Mutating an antibody against a Shinella DUF3572 protein

An arginine on one of the target's helices, charged at the tip and greasy along the stem, is the landmark of this site, with leucines, prolines and serines nearby. The target is a DUF3572 domain-containing protein from an unclassified Shinella, possibly just one domain of it, and the binder is an antibody Fv. All structures and binding outcomes here are computed, not measured.

Target sequence: MKSQKDTAAGQDADATAVAILGWLAGEPELLSRFLALTGVSPAEVRSAVNDPGFLAGLLDFLMSHEPTLIAFSEATGIAPEAVVNAHSILSGPFGGGDV

Starting antibody: VH: QVQLPESGPRLVKPSETLSLTCSVSGESISNSKYDWTWIRQHPGKGLEWIGNIDSRGRTNYSPSLKTRLTISIDTSKNQFYLRLNSATAADTAVYYCARVEVDPEDDSSTPGIIDVWGQGTTVTVSS VL: DIVMTQSPLSLPVTPGEPASISCRSSQSLRDDLNINYLDWYLQKPGQSPQLLIYLASLRASGVPDRFSGSGSGTYFTLKISRVEAEDVGVYYCMQNLQLPPTFGQGTKVEIK

Here is the predicted structure of the unmutated complex.
Amino acid sequence: MKSQKDTAAGQDADATAVAILGWLAGEPELLSRFLALTGVSPAEVRSAVNDPGFLAGLLDFLMSHEPTLIAFSEATGIAPEAVVNAHSILSGPFGGGDV
Amino acid sequence: QVQLPESGPRLVKPSETLSLTCSVSGESISNSKYDWTWIRQHPGKGLEWIGNIDSRGRTNYSPSLKTRLTISIDTSKNQFYLRLNSATAADTAVYYCARVEVDPEDDSSTPGIIDVWGQGTTVTVSS
Amino acid sequence: DIVMTQSPLSLPVTPGEPASISCRSSQSLRDDLNINYLDWYLQKPGQSPQLLIYLASLRASGVPDRFSGSGSGTYFTLKISRVEAEDVGVYYCMQNLQLPPTFGQGTKVEIK
């Protein structure tokens, strides 16, 4: 199985997810909620960015609450469509074990 | 509930070895999520990190103390230890052991988050 | 070693008023993920230190929401929105970006 992380589109999707984390680092109430929902400890956050499930979780966290997604987009200039596209790439059927 | 009582002699003569034990309860010292740390507080001064040890016995020492310092661990007793050789009056302090939350998958030597402190024990170095 | 400098070193307060403590580091504590490796501790009189804030802004379990941390890079602030009598003690910032971790000198908060 080929990982979508090995393509330019997958690398752009990873970068979008990491940008969400960088934005959450300045949003303590949202970051605290995200870490609680995922069970990731604060000490583990740096290594968690290597986990595709964690990255998909960041995108999902924004997509499940439109005001948060809009706040992120306004703060970073990243369009909401880019978040939706990144989520599709990291969570889509191409990331699964198709045979 | 995790507790970290410190124990050892409260009076140490100059040039002798300062030796302390931290007895860990409520948590296994073998848990790779945690490092174990010694910190001291000098009279009327702030906090000073001494060194740490992980569950596998790997240590990091304060550069200012490392030539005199040994930290060791005994997982069968759920204890870790501080030995500071050639004690001087400058070593008079309250000594704390502490639990530090770390990333077990991170091979770097980054410090972690100190989440539990012992109650502290005063050690006086005097004739 | 990263030098941590706190201001003020002594902070007399009136209960019910806000309080603010600053902490400056000799080099950036921010990583490439925009995470800041700065913790705050409170040592109440006669007690050992206890964790208040980690990663610059996240409250530790059981810490009241009147405590908030902020800042990035080399300058950080701990704020108490309404000081209570139980908040007296010495506040320390600590960097945990690299070894050896280092503490600020402490800020003594006391009722005036």

Numbering runs sequentially along each chain, and heavy-chain and light-chain residues are the antibody's. Each mutant is made from, and compared with, the best design so far, called the incumbent.

1. What does mutating heavy-chain glutamate 101 to phenylalanine do to predicted recognition of the target? Recognition suffers. In CDR-H3, the glutamate hydrogen-bonds to target Ser41 and rests against Ala43. The ring only grazes both, suggesting a poor fit in these surroundings.

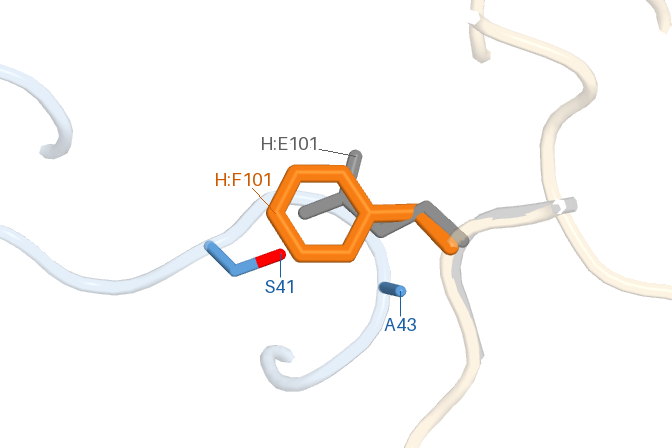
Heavy-chain glutamate 101 to phenylalanine near target Ser41 and Ala43, with the old side chain gray, the new one orange and target residues blue. Here and below, any dashes link polar atoms that lie close in one sampled model; a bond that most other predictions lack is treated as absent in the text.

2. How would binding shift if the antibody took on light-chain tyrosine 37 to glutamine? It is predicted to weaken. This CDR-L1 tyrosine brushes target Arg46, while glutamine makes no lasting contact. Light-chain Asp32 gains a salt bridge to Arg46, but light-chain Asn34 loses its hold on target Gly22, so the ring may help shape the loop.

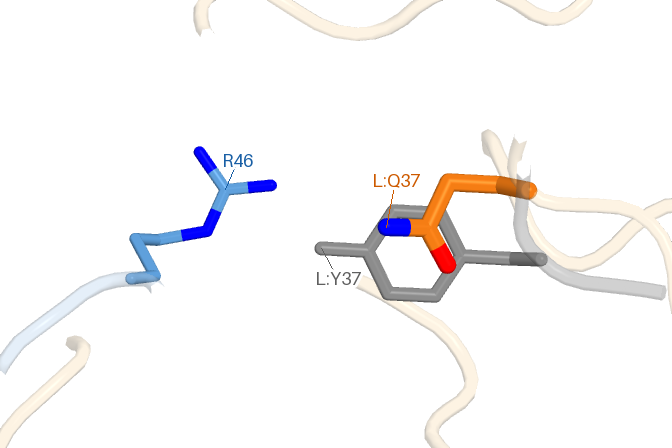
Light-chain tyrosine 37 to glutamine, with target Arg46.

3. Is the mutant combining light-chain isoleucine 35 to phenylalanine and leucine 97 to tryptophan a stronger or weaker predicted binder than the incumbent? Stronger, and it takes over. In CDR-L1, isoleucine meets only target Val45, whereas phenylalanine also reaches Leu21, Ala25 and Leu31. Position 97, in CDR-L3, has no stable target contact before or after. Filling the hydrophobic patch is the likelier cause, though neither mutation is tested alone.

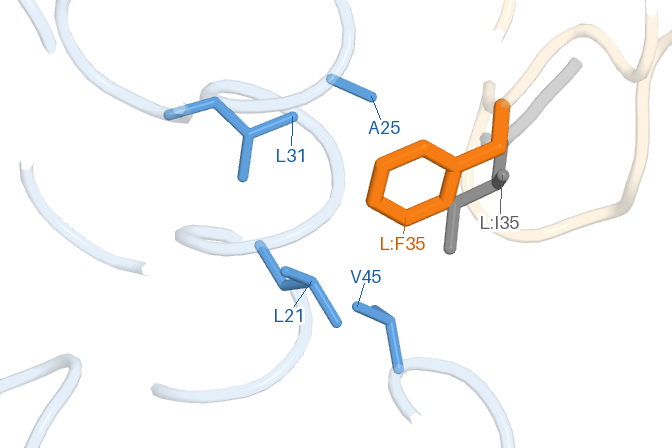
Light-chain isoleucine 35 to phenylalanine, with target Leu21, Ala25, Leu31 and Val45.

4. On this new incumbent, how does heavy-chain glutamate 101 to phenylalanine affect modelled recognition? Recognition suffers again. The ring now lies against target Ser41 in place of the hydrogen bond, but apparently still sits awkwardly.

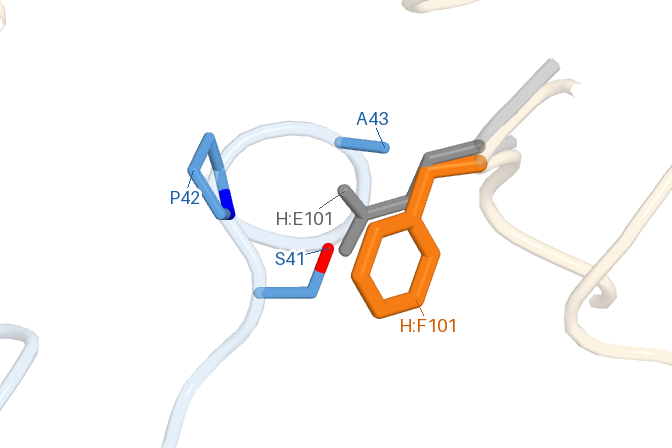
Heavy-chain glutamate 101 to phenylalanine, with target Ser41, Pro42 and Ala43.

5. How would predicted binding shift with light-chain leucine 58 to asparagine? It would likely weaken. This CDR-L2 leucine nestles against target Pro28, Leu31 and Ser32, and asparagine keeps only Pro28. A polar amide seems a poor cover for this largely nonpolar surface.

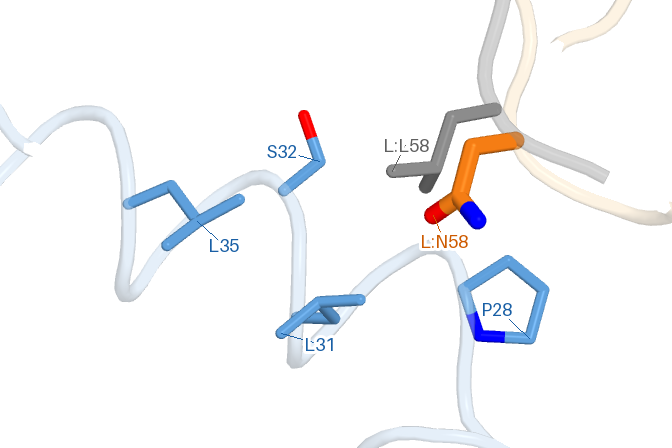
Light-chain leucine 58 to asparagine, with target Pro28, Leu31, Ser32 and Leu35.

6. Does light-chain asparagine 96 to tryptophan make a stronger or weaker predicted binder? Neither: it is about on par, and the incumbent stays. The CDR-L3 asparagine has no settled target contact and the tryptophan merely skims target Ala43, so the extra bulk seems to find little use here.

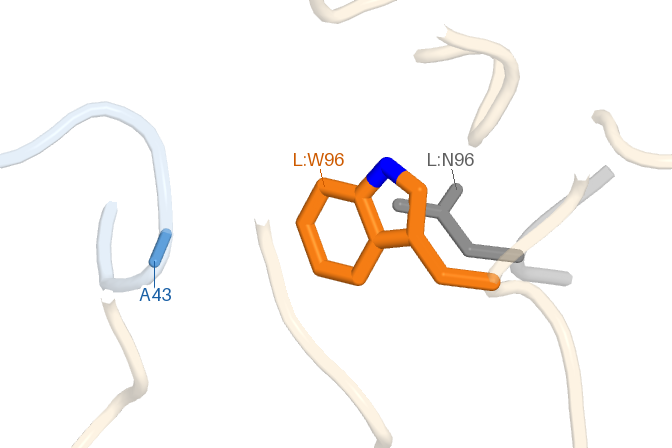
Light-chain asparagine 96 to tryptophan, with target Ala43.

7. What do light-chain aspartate 31 to leucine and tyrosine 37 to phenylalanine together do to predicted recognition? Recognition suffers badly. Both CDR-L1 positions keep their contact with target Arg46, faint at 31 and closer at 37. Light-chain Leu33 gains hydrophobic contacts, while light-chain Phe35 loses target Ala25. Removing a negative charge and a hydroxyl beside an arginine may be costly, but their effects cannot be separated.

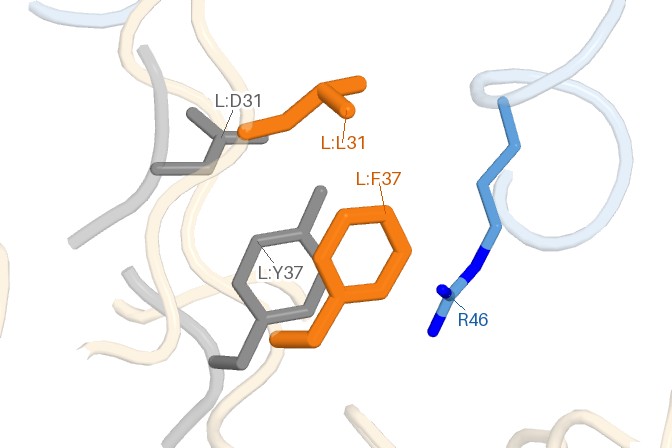
Light-chain aspartate 31 to leucine and tyrosine 37 to phenylalanine, with target Arg46.

8. How would binding shift with light-chain leucine 58 to arginine? It is predicted to weaken sharply. The complex can no longer be modelled reliably, so the new contacts are unknown. A long, charged side chain presumably suits the leucine's spot on target Pro28, Leu31 and Ser32 even less than asparagine does.

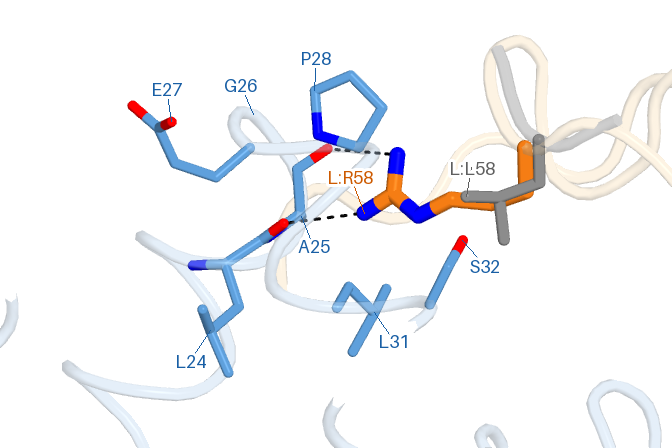
Light-chain leucine 58 to arginine, with target residues including Pro28, Leu31 and Ser32.

9. Is the heavy-chain threonine 110 to valine mutant predicted to bind more or less strongly? Neither, and it is not kept. These similarly shaped side chains both just graze target Arg46 from CDR-H3, so the hydroxyl appears to matter little in this design.

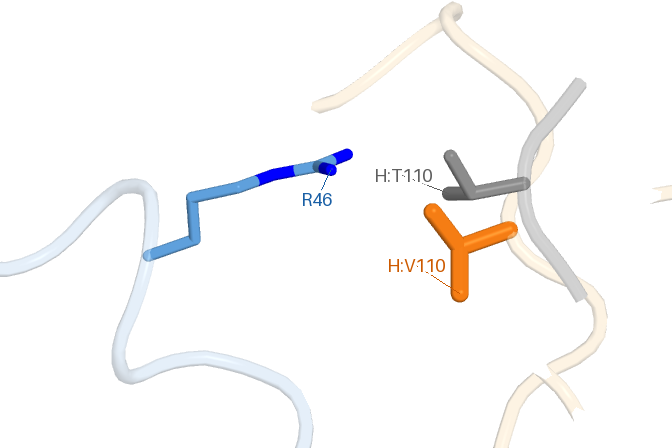
Heavy-chain threonine 110 to valine, with target Arg46.

10. How does heavy-chain glutamate 101 to glycine affect modelled recognition? It looks essentially the same, and the incumbent stands. The hydrogen bond to target Ser41 disappears, leaving a light touch on Ala43. That bond therefore seems dispensable, and phenylalanine's earlier trouble more likely comes from its bulk.

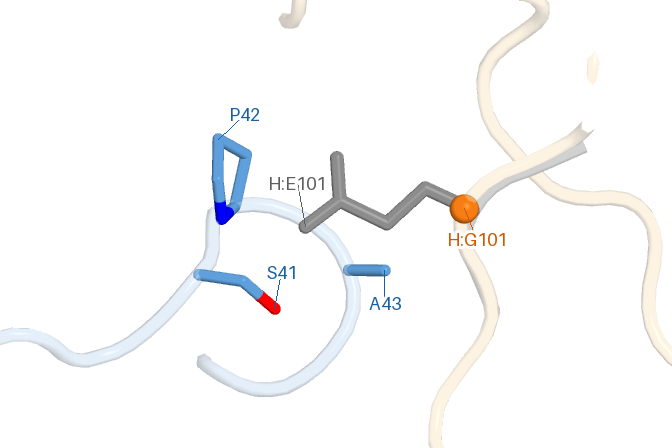
Heavy-chain glutamate 101 to glycine, with target Ser41, Pro42 and Ala43.

11. How would predicted binding shift with heavy-chain valine 102 to proline? It would likely weaken. Either residue only brushes target Ala43, but neighbouring heavy-chain Asp103 stops leaning on target Glu44. Proline restricts the backbone and lacks an amide hydrogen, which may disturb CDR-H3.

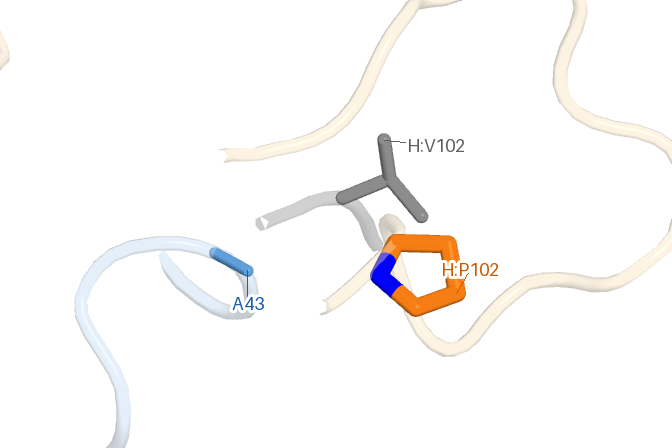
Heavy-chain valine 102 to proline, with target Ala43.

12. Does light-chain leucine 55 to glycine give a stronger or weaker predicted binder? Weaker. The CDR-L2 leucine rests on the ring of target Pro42, which glycine cannot reach. Losing that nonpolar contact is the probable cost.

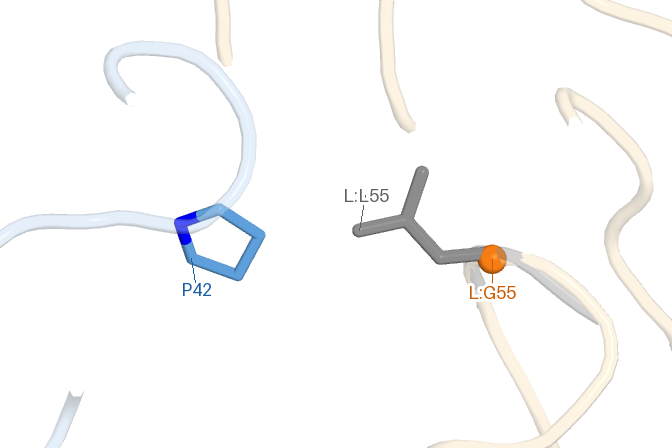
Light-chain leucine 55 to glycine, with target Pro42.

13. What does heavy-chain glutamate 105 to glutamine do to predicted recognition? It stays essentially the same, so the glutamate remains. A marginal contact between CDR-H3 and target Ser47 fades, and the charge seems unimportant at this fringe.

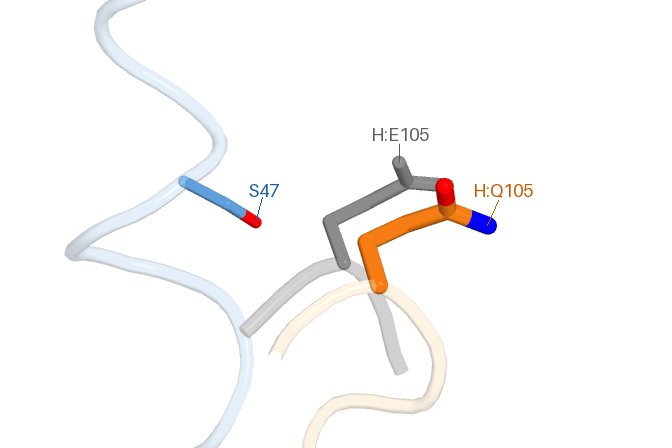
Heavy-chain glutamate 105 to glutamine, with target Ser47.

14. How would predicted binding shift with heavy-chain glutamate 101 to phenylalanine, heavy-chain valine 102 to alanine and light-chain asparagine 34 to glycine together? It would probably strengthen, and this mutant becomes the incumbent. The ring gives up the hydrogen bond to target Ser41 and settles on Pro42, while the alanine lightly touches Ser41 as well as Ala43. In CDR-L1, the glycine still skims target Ala25 but leaves Gly22. Light-chain Leu33 gains target Leu21 and Gly22, and light-chain Leu55 gains Val45. Since the phenylalanine alone is unfavorable, a smaller neighbour may make room for it, but the credit belongs to the combination.

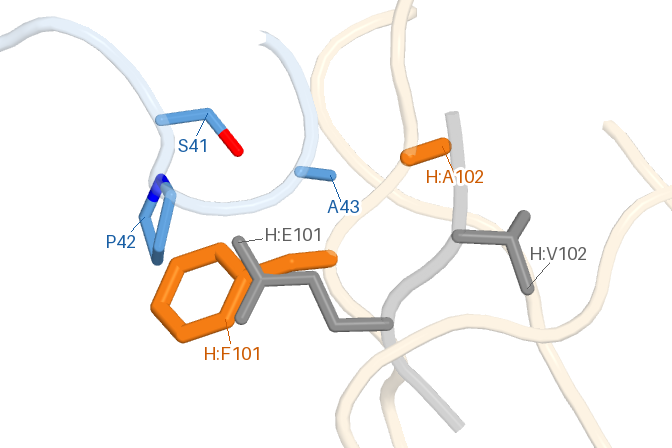
Heavy-chain glutamate 101 to phenylalanine and valine 102 to alanine, with target Ser41, Pro42 and Ala43.

15. On this incumbent, does light-chain asparagine 96 to tryptophan give a stronger or weaker predicted binder? Stronger, and it is carried forward. Position 96 now has a backbone hydrogen bond to target Arg46, which the tryptophan keeps while laying its ring against Ala43 and Arg46. Heavy-chain Phe101 gains target Ser41, though heavy-chain Thr110 stops pressing on Arg46. The previous mutations seem to have brought this once neutral substitution within useful reach.

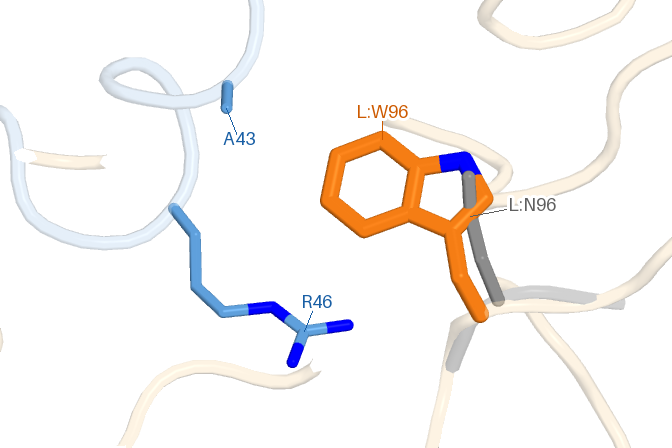
Light-chain asparagine 96 to tryptophan, with target Ala43 and Arg46.

16. What do light-chain tyrosine 37 to proline and serine 57 to arginine do to modelled recognition? Recognition suffers severely. Position 37 still meets target Arg46, and position 57, in CDR-L2, still meets Pro28. Light-chain Asp31 gains a salt bridge to Arg46, but heavy-chain Lys33 loses target Gly39 and Ser41, and heavy-chain Phe101 also loses Ser41. These distant changes suggest a shifted fit, for which either mutation could be responsible.

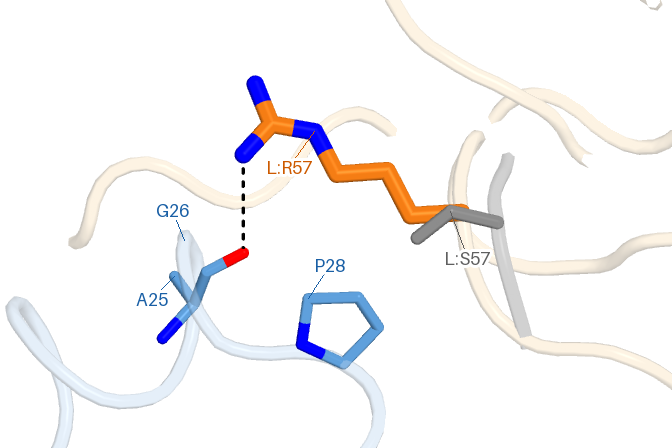
Light-chain serine 57 to arginine, with target Ala25, Gly26 and Pro28.

17. How would predicted binding shift with heavy-chain proline 104 to arginine? It would probably not shift, and the incumbent stays. In CDR-H3, the proline's snug contact with target Glu44 gives way to a salt bridge and a backbone hydrogen bond with that residue. The contacts alone do not explain why these bring no gain.

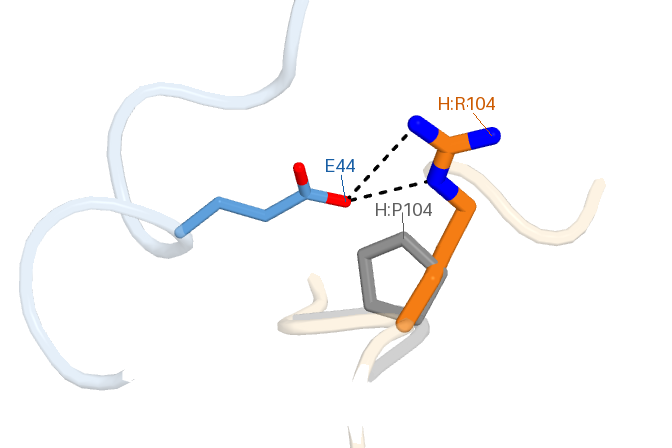
Heavy-chain proline 104 to arginine, with target Glu44.

18. Is the light-chain phenylalanine 35 to arginine mutant a stronger or weaker predicted binder? Far weaker. No trustworthy model of the complex emerges. The ring lies among target Leu21, Ala25, Leu31 and Val45, where burying a charge is presumably very costly.

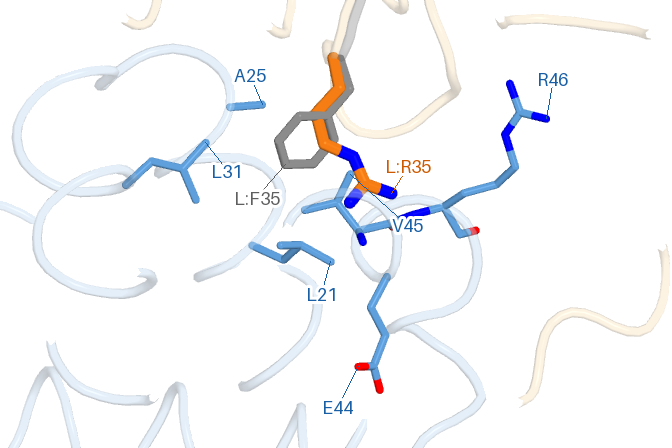
Light-chain phenylalanine 35 to arginine, overlaid on the incumbent's pose, with target residues including Leu21, Ala25, Leu31 and Val45.

The best design overall is mutant 15, with a confidently modelled interface and far better predicted binding than the start. It has gained heavy-chain Phe101 and Ala102, and light-chain Gly34, Phe35, Trp96 and Trp97.

Final antibody: VH: QVQLPESGPRLVKPSETLSLTCSVSGESISNSKYDWTWIRQHPGKGLEWIGNIDSRGRTNYSPSLKTRLTISIDTSKNQFYLRLNSATAADTAVYYCARVFADPEDDSSTPGIIDVWGQGTTVTVSS VL: DIVMTQSPLSLPVTPGEPASISCRSSQSLRDDLGFNYLDWYLQKPGQSPQLLIYLASLRASGVPDRFSGSGSGTYFTLKISRVEAEDVGVYYCMQWWQLPPTFGQGTKVEIK

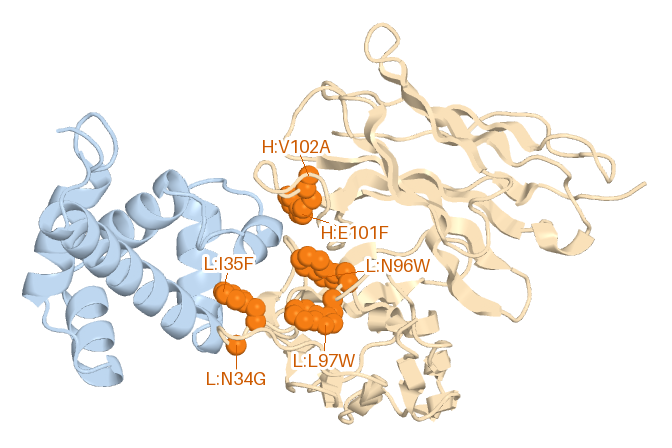
The whole final complex, with the target pale blue, the antibody pale orange and side chains that differ from the start as orange spheres.

For this target, the predictions favor nonpolar cover of the helices: an aromatic ring at light-chain 35 among target Leu21, Ala25, Leu31 and Val45, leucine at light-chain 58 over Pro28, Leu31 and Ser32, and leucine at light-chain 55 near Pro42 and Val45. Around target Arg46, they favor keeping light-chain Tyr37 and, less certainly, Asp31. Light-chain Trp96 and heavy-chain Phe101, which cover target Ser41 to Ala43, are favored only in company, here with heavy-chain Ala102 and light-chain Gly34.

Charge changes at heavy-chain 104 and 105 make little predicted difference. The predictions argue against arginine at light-chain 35 or 58, a polar amide at 58, stripping the side chain from light-chain 55, and proline at heavy-chain 102.